A single aromatic side chain gives this site its character: a phenylalanine on a helix, flanked by small and greasy neighbours, facing a run of β-strands across a shallow groove. The target is the DUF4358 domain-containing protein from Paenibacillus, and the binder is a nanobody whose three loops (CDR1, CDR2 and CDR3) reach into that groove. Both the structures and the outcomes here are computed, not measured: they are what a structure prediction model expects, and real binding may differ. Residues are numbered sequentially along each chain.

Target sequence: MYDLGTEQVEDFLVYTASSNVRADEIVVIKVKDESQIDSVKASIARRIDAQAVKFKDYRPDEYALLEKHVLKVKSHYVLFAVSADAEQIEKAFDEALK

Starting binder sequence: EVQLVESGGGLVQPGGSLRLSCTTSTSLFRFYTMGWYRQAPGKQRELVASIYYSGGTEYADSMKGRFTISRDNARNTVFLEMNNLTTEDTAVYYCNARFLLSSRDAEDYWGQGTQVTVSS

Predicted starting complex, target first:
């Protein structure tokens, strides 16, 4: 799913929908060094492209949700969220890092 | 995989106090809402207290004023201070971890539980 090695990532959590016809996904990644942020963002971009191919012509509402994703970097953390609640998740991410 | 380990349970007299601890295996602890639940024999598991990733707390009505939940993000640990215990508080107490605002198919993590027995 994500092509990230243990030398880049200190810890991570990935939530995906239980159904393969839904685009819902929440990812938080803690990198070991801030120099790894660009590599993590590239992996997320590849995930977005793969999901876009999957949903574009079959599931327009899920594709629209994917297009409205949140991608946020703060300190050593990267948040990627595809959810109807992505704005609330982003605020929670910011709040947890205060 | 997040592992939760509870400690601090035991036998206590009515009116006594206990402090429960739950240590987690994740360095992403600060993104979790932590909770304490309890289950007495023959009863359903019930919420005791929750503490959100933001530090906000919620308590079941019957526990207000007697129990205090707190967290230490530096030690990946959540606590439950229990005061003025009665025999009605006898139960296995479980630690629970839930990631951010996950209310749908999100994965909850549960500890093995720690026994609290209130008896003279």

The phenylalanine is Phe93 of the target. In the starting complex the binder's Phe31, in CDR1, packs against it and against target Val28, Tyr77, Ala96 and Leu97. Nearby, the binder's Leu28 lies on target Asp11, Phe12 and Tyr77. From CDR3, Phe99 covers the strand residues Leu13, Ile26 and Val28, while Leu101 leans on the helix at Gln88, Ile89 and Ala92. Each step below changes two binder residues and is compared with the reference, the best design so far.

Step 1: positions 53 and 103

Introduced into this binder, histidine in place of Tyr53 (CDR2) with proline in place of Ser103 (CDR3) is predicted to be an improvement for binding. Tyr53 packs on target Ala92 and Ala96; His53 keeps only Ala96. Ser103 has no steady contact, whereas Pro103 lies against target Tyr15, where Phe99 and Ser102 now pack too. A likely reason is the extra nonpolar surface offered to that tyrosine ring. The pair becomes the reference.

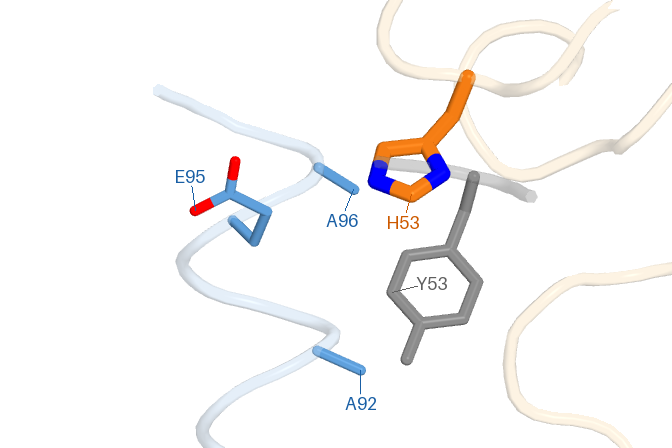
Histidine in place of Tyr53, near target Ala92, Glu95 and Ala96; the old side chain is gray, the new one orange and the target's residues blue. Dashes in these pictures mark polar contacts in a single prediction; the text follows the consensus of the predictions, so the two can differ.

Step 2: positions 100 and 103

Our model estimates that tryptophan in place of Leu100 and leucine in place of Pro103, both in CDR3, greatly diminish binding. Position 100 still packs on target Ala92, and Leu103 touches Ile26 as well as Tyr15. The losses fall on neighbours: Phe99 leaves Val28, Leu101 leaves Phe93 and Ser102 leaves Tyr15. Tryptophan's bulk may push the loop out of place. The reference stays.

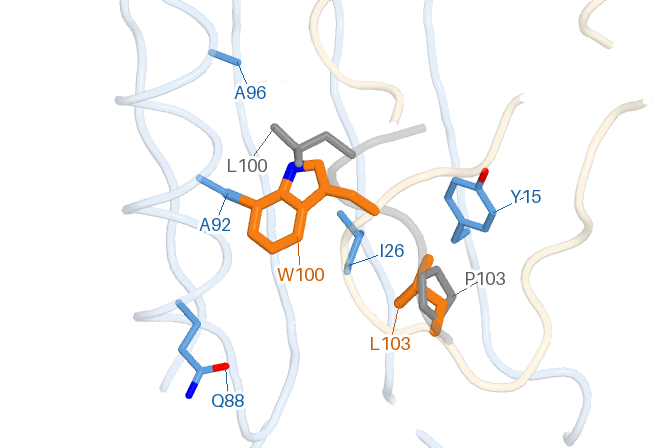
Tryptophan in place of Leu100 and leucine in place of Pro103, near target Tyr15, Ile26, Gln88, Ala92 and Ala96.

Step 3: positions 30 and 99

Against the target, the variant with leucine in place of Arg30 (CDR1) and glutamate in place of Phe99 (CDR3) is predicted to perform worse than the reference. Leu30 packs on target Ala96 and Leu97, which Arg30 only grazes. Phe99, however, covers Leu13, Tyr15 and Val28, and Glu99 keeps Leu13 alone. A charged side chain probably suits this greasy strand surface poorly. The reference is unchanged.

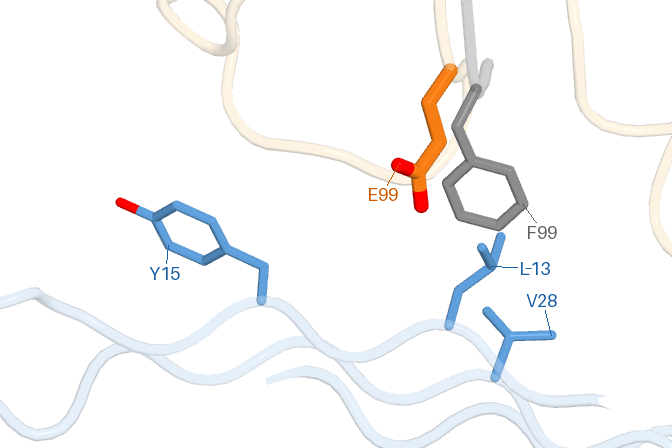
Glutamate in place of Phe99, near target Leu13, Tyr15 and Val28.

Step 4: positions 30 and 101

It is the variant with serine in place of Arg30 and glutamine in place of Leu101 whose binding to the target is assessed here, and that binding is predicted to be far weaker than that of the reference. In the reference, Leu101 packs on target Ile89, Ala92 and Phe93. The model cannot place the variant reliably, so its new contacts cannot be read. Polar glutamine is plausibly a poor stand-in for leucine among these nonpolar residues, though the serine may contribute. Neither substitution is kept.

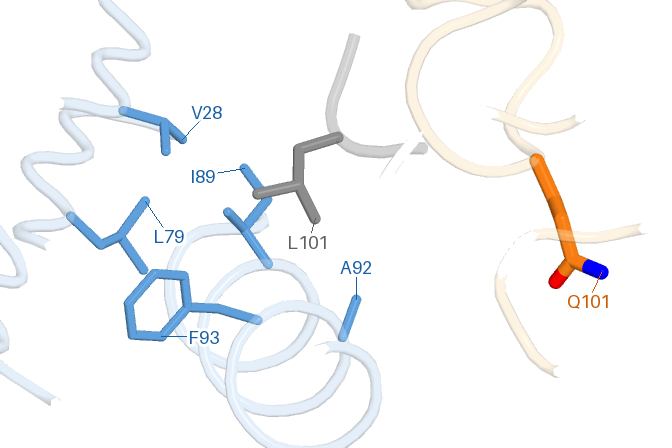
Glutamine in place of Leu101, overlaid on the reference's pose, near target Val28, Leu79, Ile89, Ala92 and Phe93.

Step 5: positions 28 and 31

Bearing tyrosine in place of Leu28 and leucine in place of Phe31, both in CDR1, the binder is expected to bind the target far less strongly. Leu28 rests on target Asp11, Phe12 and Tyr77, and Phe31 on Val28, Tyr77, Phe93, Ala96 and Leu97. With both altered, the predicted complex loses its definition. Leucine lacks the aromatic ring that Phe31 sets among these residues, which may matter, but the pair cannot be separated. The reference stands.

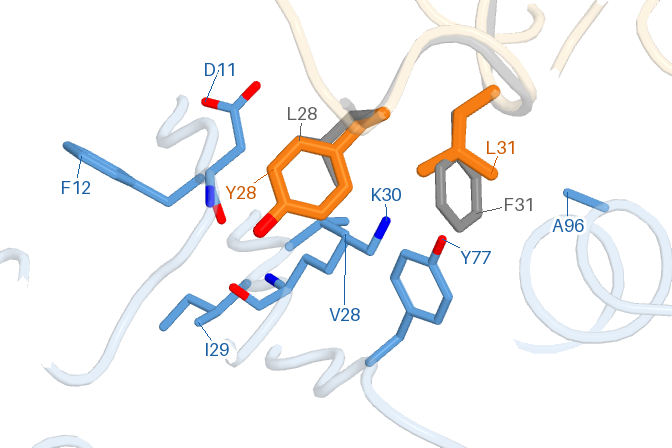
Tyrosine in place of Leu28 and leucine in place of Phe31, overlaid on the reference's pose, near target Asp11, Phe12, Val28, Ile29, Lys30, Tyr77 and Ala96.

Step 6: positions 53 and 107

Adding tyrosine in place of His53 (CDR2) and proline in place of Glu107 (CDR3) should, by the model's estimate, make binding no different. Tyr53 moves from target Ala96 to Ala92, and Pro107 just brushes Tyr15, where Glu107 has no steady contact. Elsewhere Leu28 gains Leu13 while Leu101 gives up Phe93. These small exchanges may simply offset one another. The reference keeps His53 and Glu107.

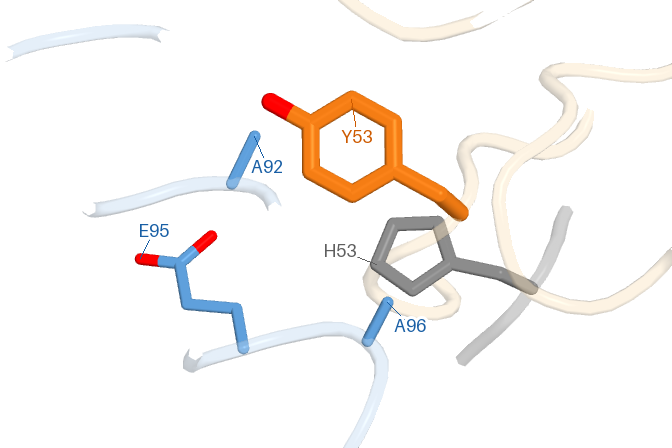
Tyrosine in place of His53, near target Ala92, Glu95 and Ala96.

Step 7: positions 33 and 54

Introduced into this binder, isoleucine in place of Thr33 (CDR1) with asparagine in place of Ser54 (CDR2) is predicted to be an improvement for binding. Neither position makes a steady contact with the target before or after. The one recorded gain is next door, where His53 forms a hydrogen bond to target Glu95. That may help, but the contacts do not fully explain the result. Both substitutions join the reference.

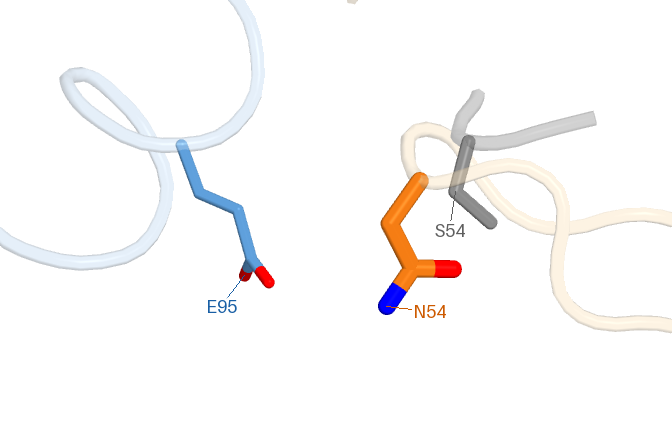
Asparagine in place of Ser54, near target Glu95.

Step 8: positions 27 and 31

Our model estimates that threonine in place of Ser27 and tyrosine in place of Phe31, both in CDR1, greatly diminish binding. Ser27 packs on target Glu10 and gives a backbone hydrogen bond to Asp11; Phe31 sits among Val28, Tyr77, Phe93, Ala96 and Leu97. No dependable arrangement emerges for the variant. Tyrosine keeps the ring but adds a hydroxyl, which may be unwelcome in so nonpolar a setting. The reference is retained.

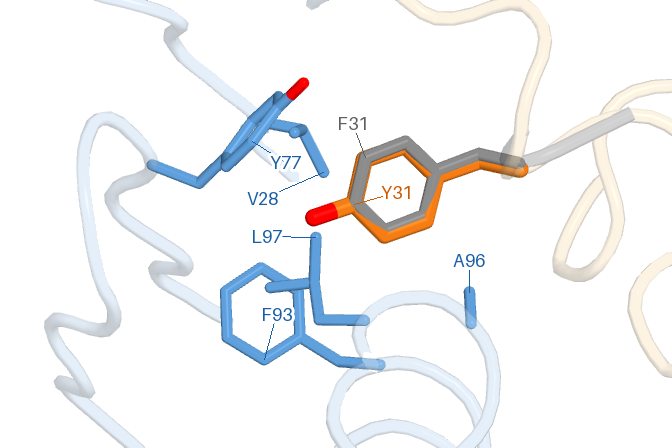
Tyrosine in place of Phe31, overlaid on the reference's pose, near target Val28, Tyr77, Phe93, Ala96 and Leu97.

Step 9: positions 99 and 100

Against the target, the variant with glycine in place of Phe99 and asparagine in place of Leu100, both in CDR3, is predicted to perform far worse than the reference. Phe99's contacts with target Leu13, Tyr15 and Val28 vanish, and Asn100 merely skims Ala92. A salt bridge from Arg104 to Asp85 and a hydrogen bond from Asp105 to Tyr15 appear, apparently without compensating. Glycine has no side chain to cover the strands, a probable cause. The reference does not change.

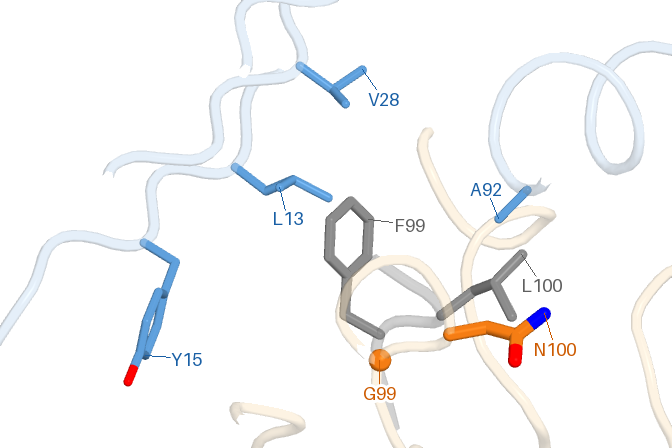
Glycine in place of Phe99 and asparagine in place of Leu100, near target Leu13, Tyr15, Val28 and Ala92.

Step 10: positions 101 and 102

It is the variant with glycine in place of Leu101 and arginine in place of Ser102, both in CDR3, whose binding to the target is assessed here, and that binding is predicted to be far weaker than that of the reference. Leu101 packs on target Ile89, Ala92 and Phe93; Gly101 grazes only Ile26 and Ile89. Ser102's packing on Tyr15 also thins to a light touch with Arg102. The missing leucine side chain is a plausible reason, though the arginine came with it. Both are set aside.

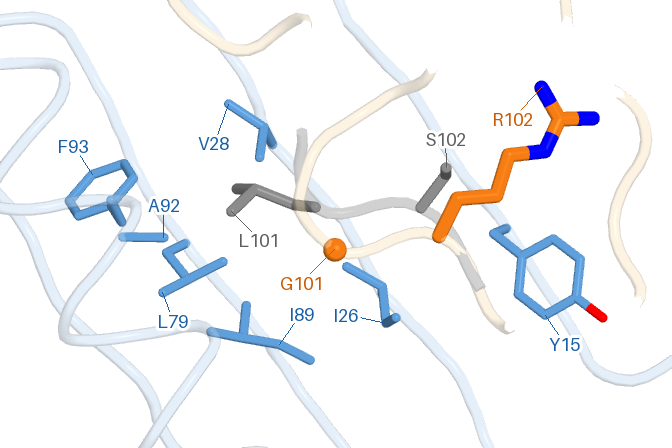
Glycine in place of Leu101 and arginine in place of Ser102, near target Tyr15, Ile26, Val28, Leu79, Ile89, Ala92 and Phe93.

Step 11: positions 100 and 107

Bearing proline in place of Leu100 and leucine in place of Glu107, both in CDR3, the binder is expected to bind the target more strongly. Pro100 still packs on target Ala92. Glu107 has no steady contact, but Leu107 settles on Leu13, Tyr15 and Ile26, while Phe99 adds Ile26 and Ile89. Trading a charge for a nonpolar side chain probably suits this patch. The two substitutions enter the reference together, so their shares remain unknown.

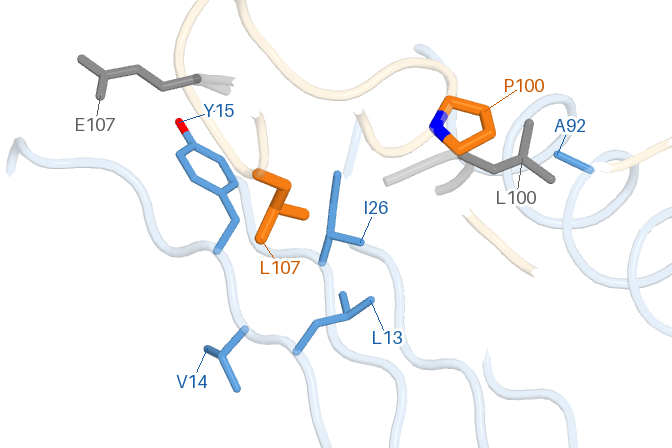
Leucine in place of Glu107 and proline in place of Leu100, with the earlier binder overlaid on the new pose, near target Leu13, Val14, Tyr15, Ile26 and Ala92.

Step 12: positions 30 and 99

Adding glutamate in place of Arg30 (CDR1) and proline in place of Phe99 (CDR3) should, in the model's view, make binding much weaker. Arg30's side chain hydrogen-bonds to the backbone of target Ala96 and packs on Leu97. Phe99 covers Leu13, Ile26, Val28 and Ile89. The variant's pose is too uncertain to show what replaces these contacts. Proline is smaller than phenylalanine and has no aromatic ring, so it may leave the strands exposed. The reference holds.

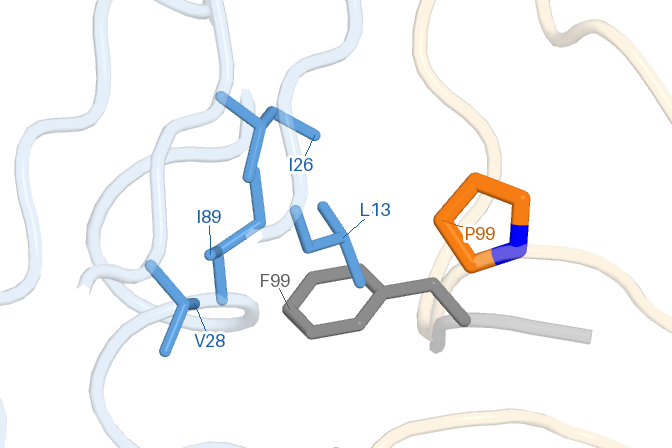
Proline in place of Phe99, near target Leu13, Ile26, Val28 and Ile89.

Step 13: positions 26 and 103

Introduced into this binder, aspartate in place of Thr26 (CDR1) with leucine in place of Pro103 (CDR3) is predicted to be a severe setback for binding. Thr26 hydrogen-bonds to target Asp11, and Pro103 packs on Tyr15. The model finds no trustworthy placement once both change. Aspartate would bring a negative charge towards Asp11, itself negative, and repulsion is a reasonable suspicion. Thr26 and Pro103 remain in the reference.

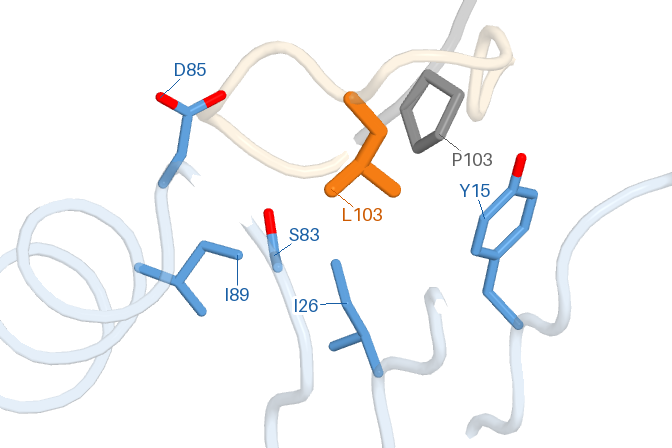
Leucine in place of Pro103, near target Tyr15, Ile26, Ser83, Asp85 and Ile89.

Step 14: positions 31 and 101

Our model estimates that tyrosine in place of Phe31 (CDR1) and phenylalanine in place of Leu101 (CDR3) greatly diminish binding. Phe31 still packs on target Val28, Tyr77, Phe93, Ala96 and Leu97; Leu101 now lies on Asp85, Gln88 and Ile89. The variant's position on the target is left unresolved. Phenylalanine is nonpolar like leucine but larger, so fit rather than greasiness may be the difficulty at 101. The reference is kept.

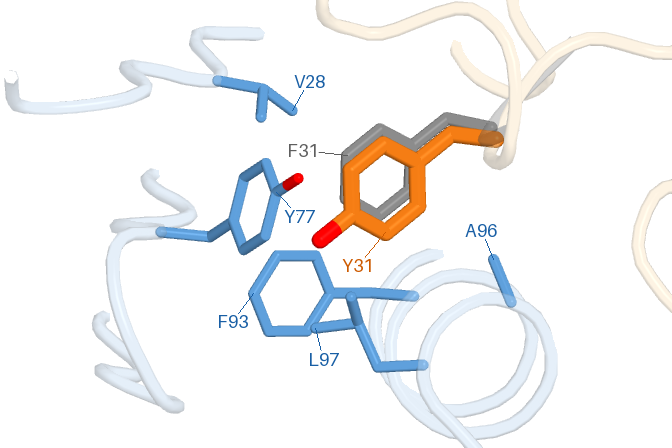
Tyrosine in place of Phe31, overlaid on the reference's pose, near target Val28, Tyr77, Phe93, Ala96 and Leu97.

Step 15: positions 28 and 32

Against the target, the variant with phenylalanine in place of Leu28 and valine in place of Tyr32, both in CDR1, is predicted to perform far worse than the reference. Phe28 keeps every contact of Leu28 (target Asp11, Phe12, Leu13, Val28 and Tyr77) and adds Lys30. Val32, being smaller, loses Tyr32's packing on Leu13. Thr26 also drops its hydrogen bond to Asp11, Phe31 leaves Val28 and Phe99 leaves Ile89. More contact at one position evidently does not guarantee a better prediction. The reference stays.

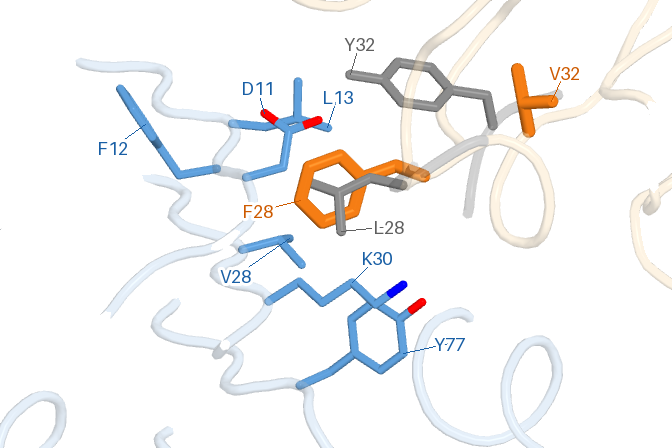
Phenylalanine in place of Leu28 and valine in place of Tyr32, near target Asp11, Phe12, Leu13, Val28, Lys30 and Tyr77.

Step 16: positions 27 and 102

It is the variant with glutamate in place of Ser27 (CDR1) and lysine in place of Ser102 (CDR3) whose binding to the target is assessed here, and that binding is predicted to be on par with that of the reference. Glu27 keeps the backbone hydrogen bond to target Asp11 and gains a salt bridge with Lys30, but sits close to the like-charged Glu10. Lys102 packs on Tyr15, while Leu107 loses Leu13 and Tyr15. Attraction and repulsion around Glu27 may roughly cancel. Neither substitution is carried forward.

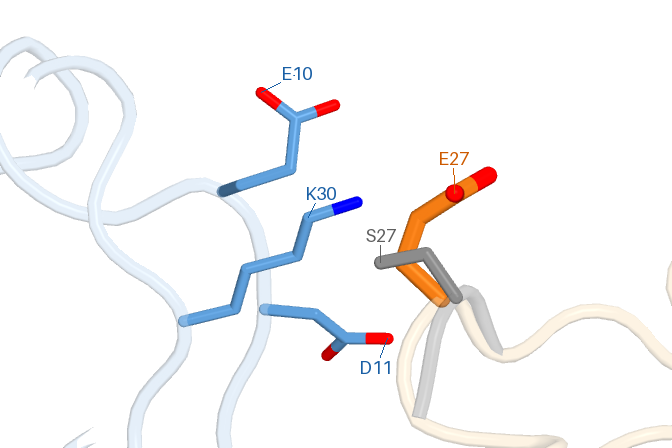
Glutamate in place of Ser27, near target Glu10, Asp11 and Lys30.

Step 17: positions 99 and 103

Bearing methionine in place of Phe99 and aspartate in place of Pro103, both in CDR3, the binder is expected to bind the target far less strongly. Met99 retains Leu13 but loses target Ile26, Val28 and Ile89. Asp103 gives up Tyr15 and comes near Asp85, a like charge that probably adds strain. Pro100 also leaves Ala92, and Leu101 exchanges Asp85 and Gln88 for Tyr15 and Ile26. The reference is unaltered.

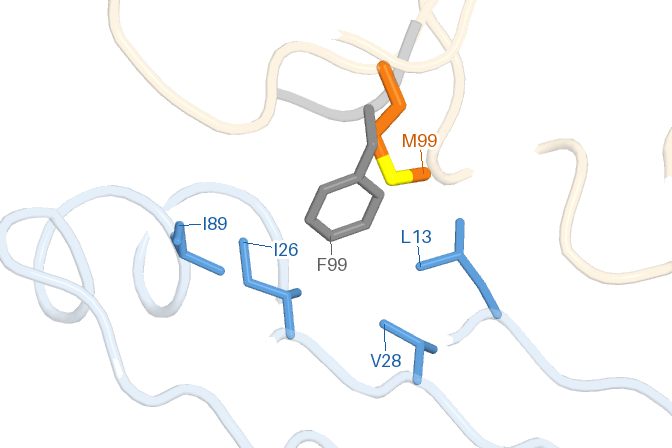
Methionine in place of Phe99, near target Leu13, Ile26, Val28 and Ile89.

Step 18: positions 28 and 107

Adding asparagine in place of Leu28 (CDR1) and phenylalanine in place of Leu107 (CDR3) should, as modelled, make binding much weaker. Leu28 packs on target Asp11, Phe12, Leu13, Val28 and Tyr77, and Leu107 on Leu13, Tyr15 and Ile26. The altered complex is not predicted clearly enough to trace new contacts. Polar asparagine probably serves the largely nonpolar surface under position 28 less well. The reference keeps both leucines.

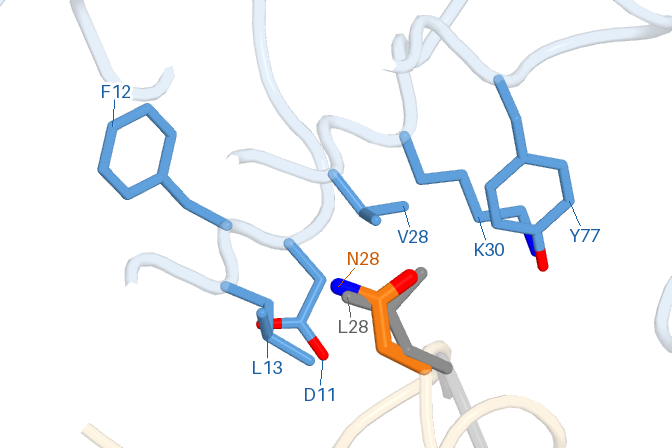
Asparagine in place of Leu28, near target Asp11, Phe12, Leu13, Val28, Lys30 and Tyr77.

The best design

The best design is the reference formed at step 11. It carries Ile33, His53, Asn54, Pro100, Pro103 and Leu107, and is predicted to bind far better than the starting binder.

Final binder sequence: EVQLVESGGGLVQPGGSLRLSCTTSTSLFRFYIMGWYRQAPGKQRELVASIYHNGGTEYADSMKGRFTISRDNARNTVFLEMNNLTTEDTAVYYCNARFPLSPRDALDYWGQGTQVTVSS

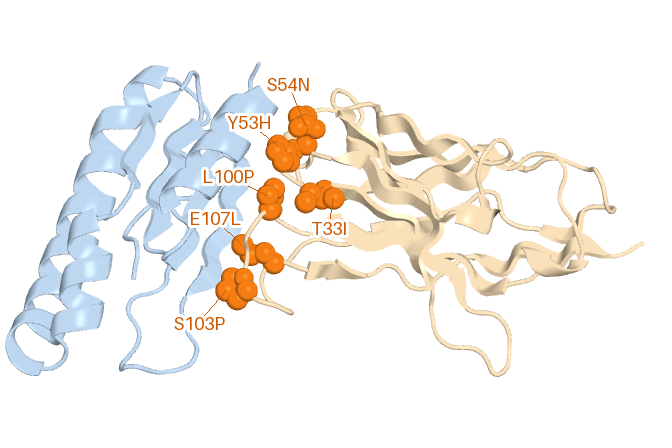
The whole final complex, with the target pale blue, the binder pale orange and the side chains that differ from the start shown as orange spheres.

What this target wants from a binder

The predictions favor a nonpolar core with a few polar contacts at its rim. At position 31, phenylalanine fills the space around target Phe93, Tyr77 and Leu97; both leucine and tyrosine accompany large losses. Leucine is favored at 28 over tyrosine, phenylalanine and asparagine, and at 101 over glutamine, glycine and phenylalanine. Phenylalanine is favored at 99, over the strands, against glutamate, glycine, proline and methionine. All of these alternatives were tried in pairs, so the blame for any single one stays uncertain.

Around target Tyr15, proline at 103 and leucine at 107 look suitable, and proline at 100 is compatible with Ala92. Leucine or aspartate at 103 appears only in much weaker variants, again beside other changes. Position 53 accepts histidine or tyrosine, and position 27 seems to tolerate glutamate.

At the rim, the predictions favor keeping Thr26 near Asp11, Arg30 at the backbone of Ala96 and Tyr32 on Leu13. What to avoid is polar or charged side chains over the greasy strands and helix, extra negative charge near Asp11 or Asp85, and added bulk where a leucine already fits.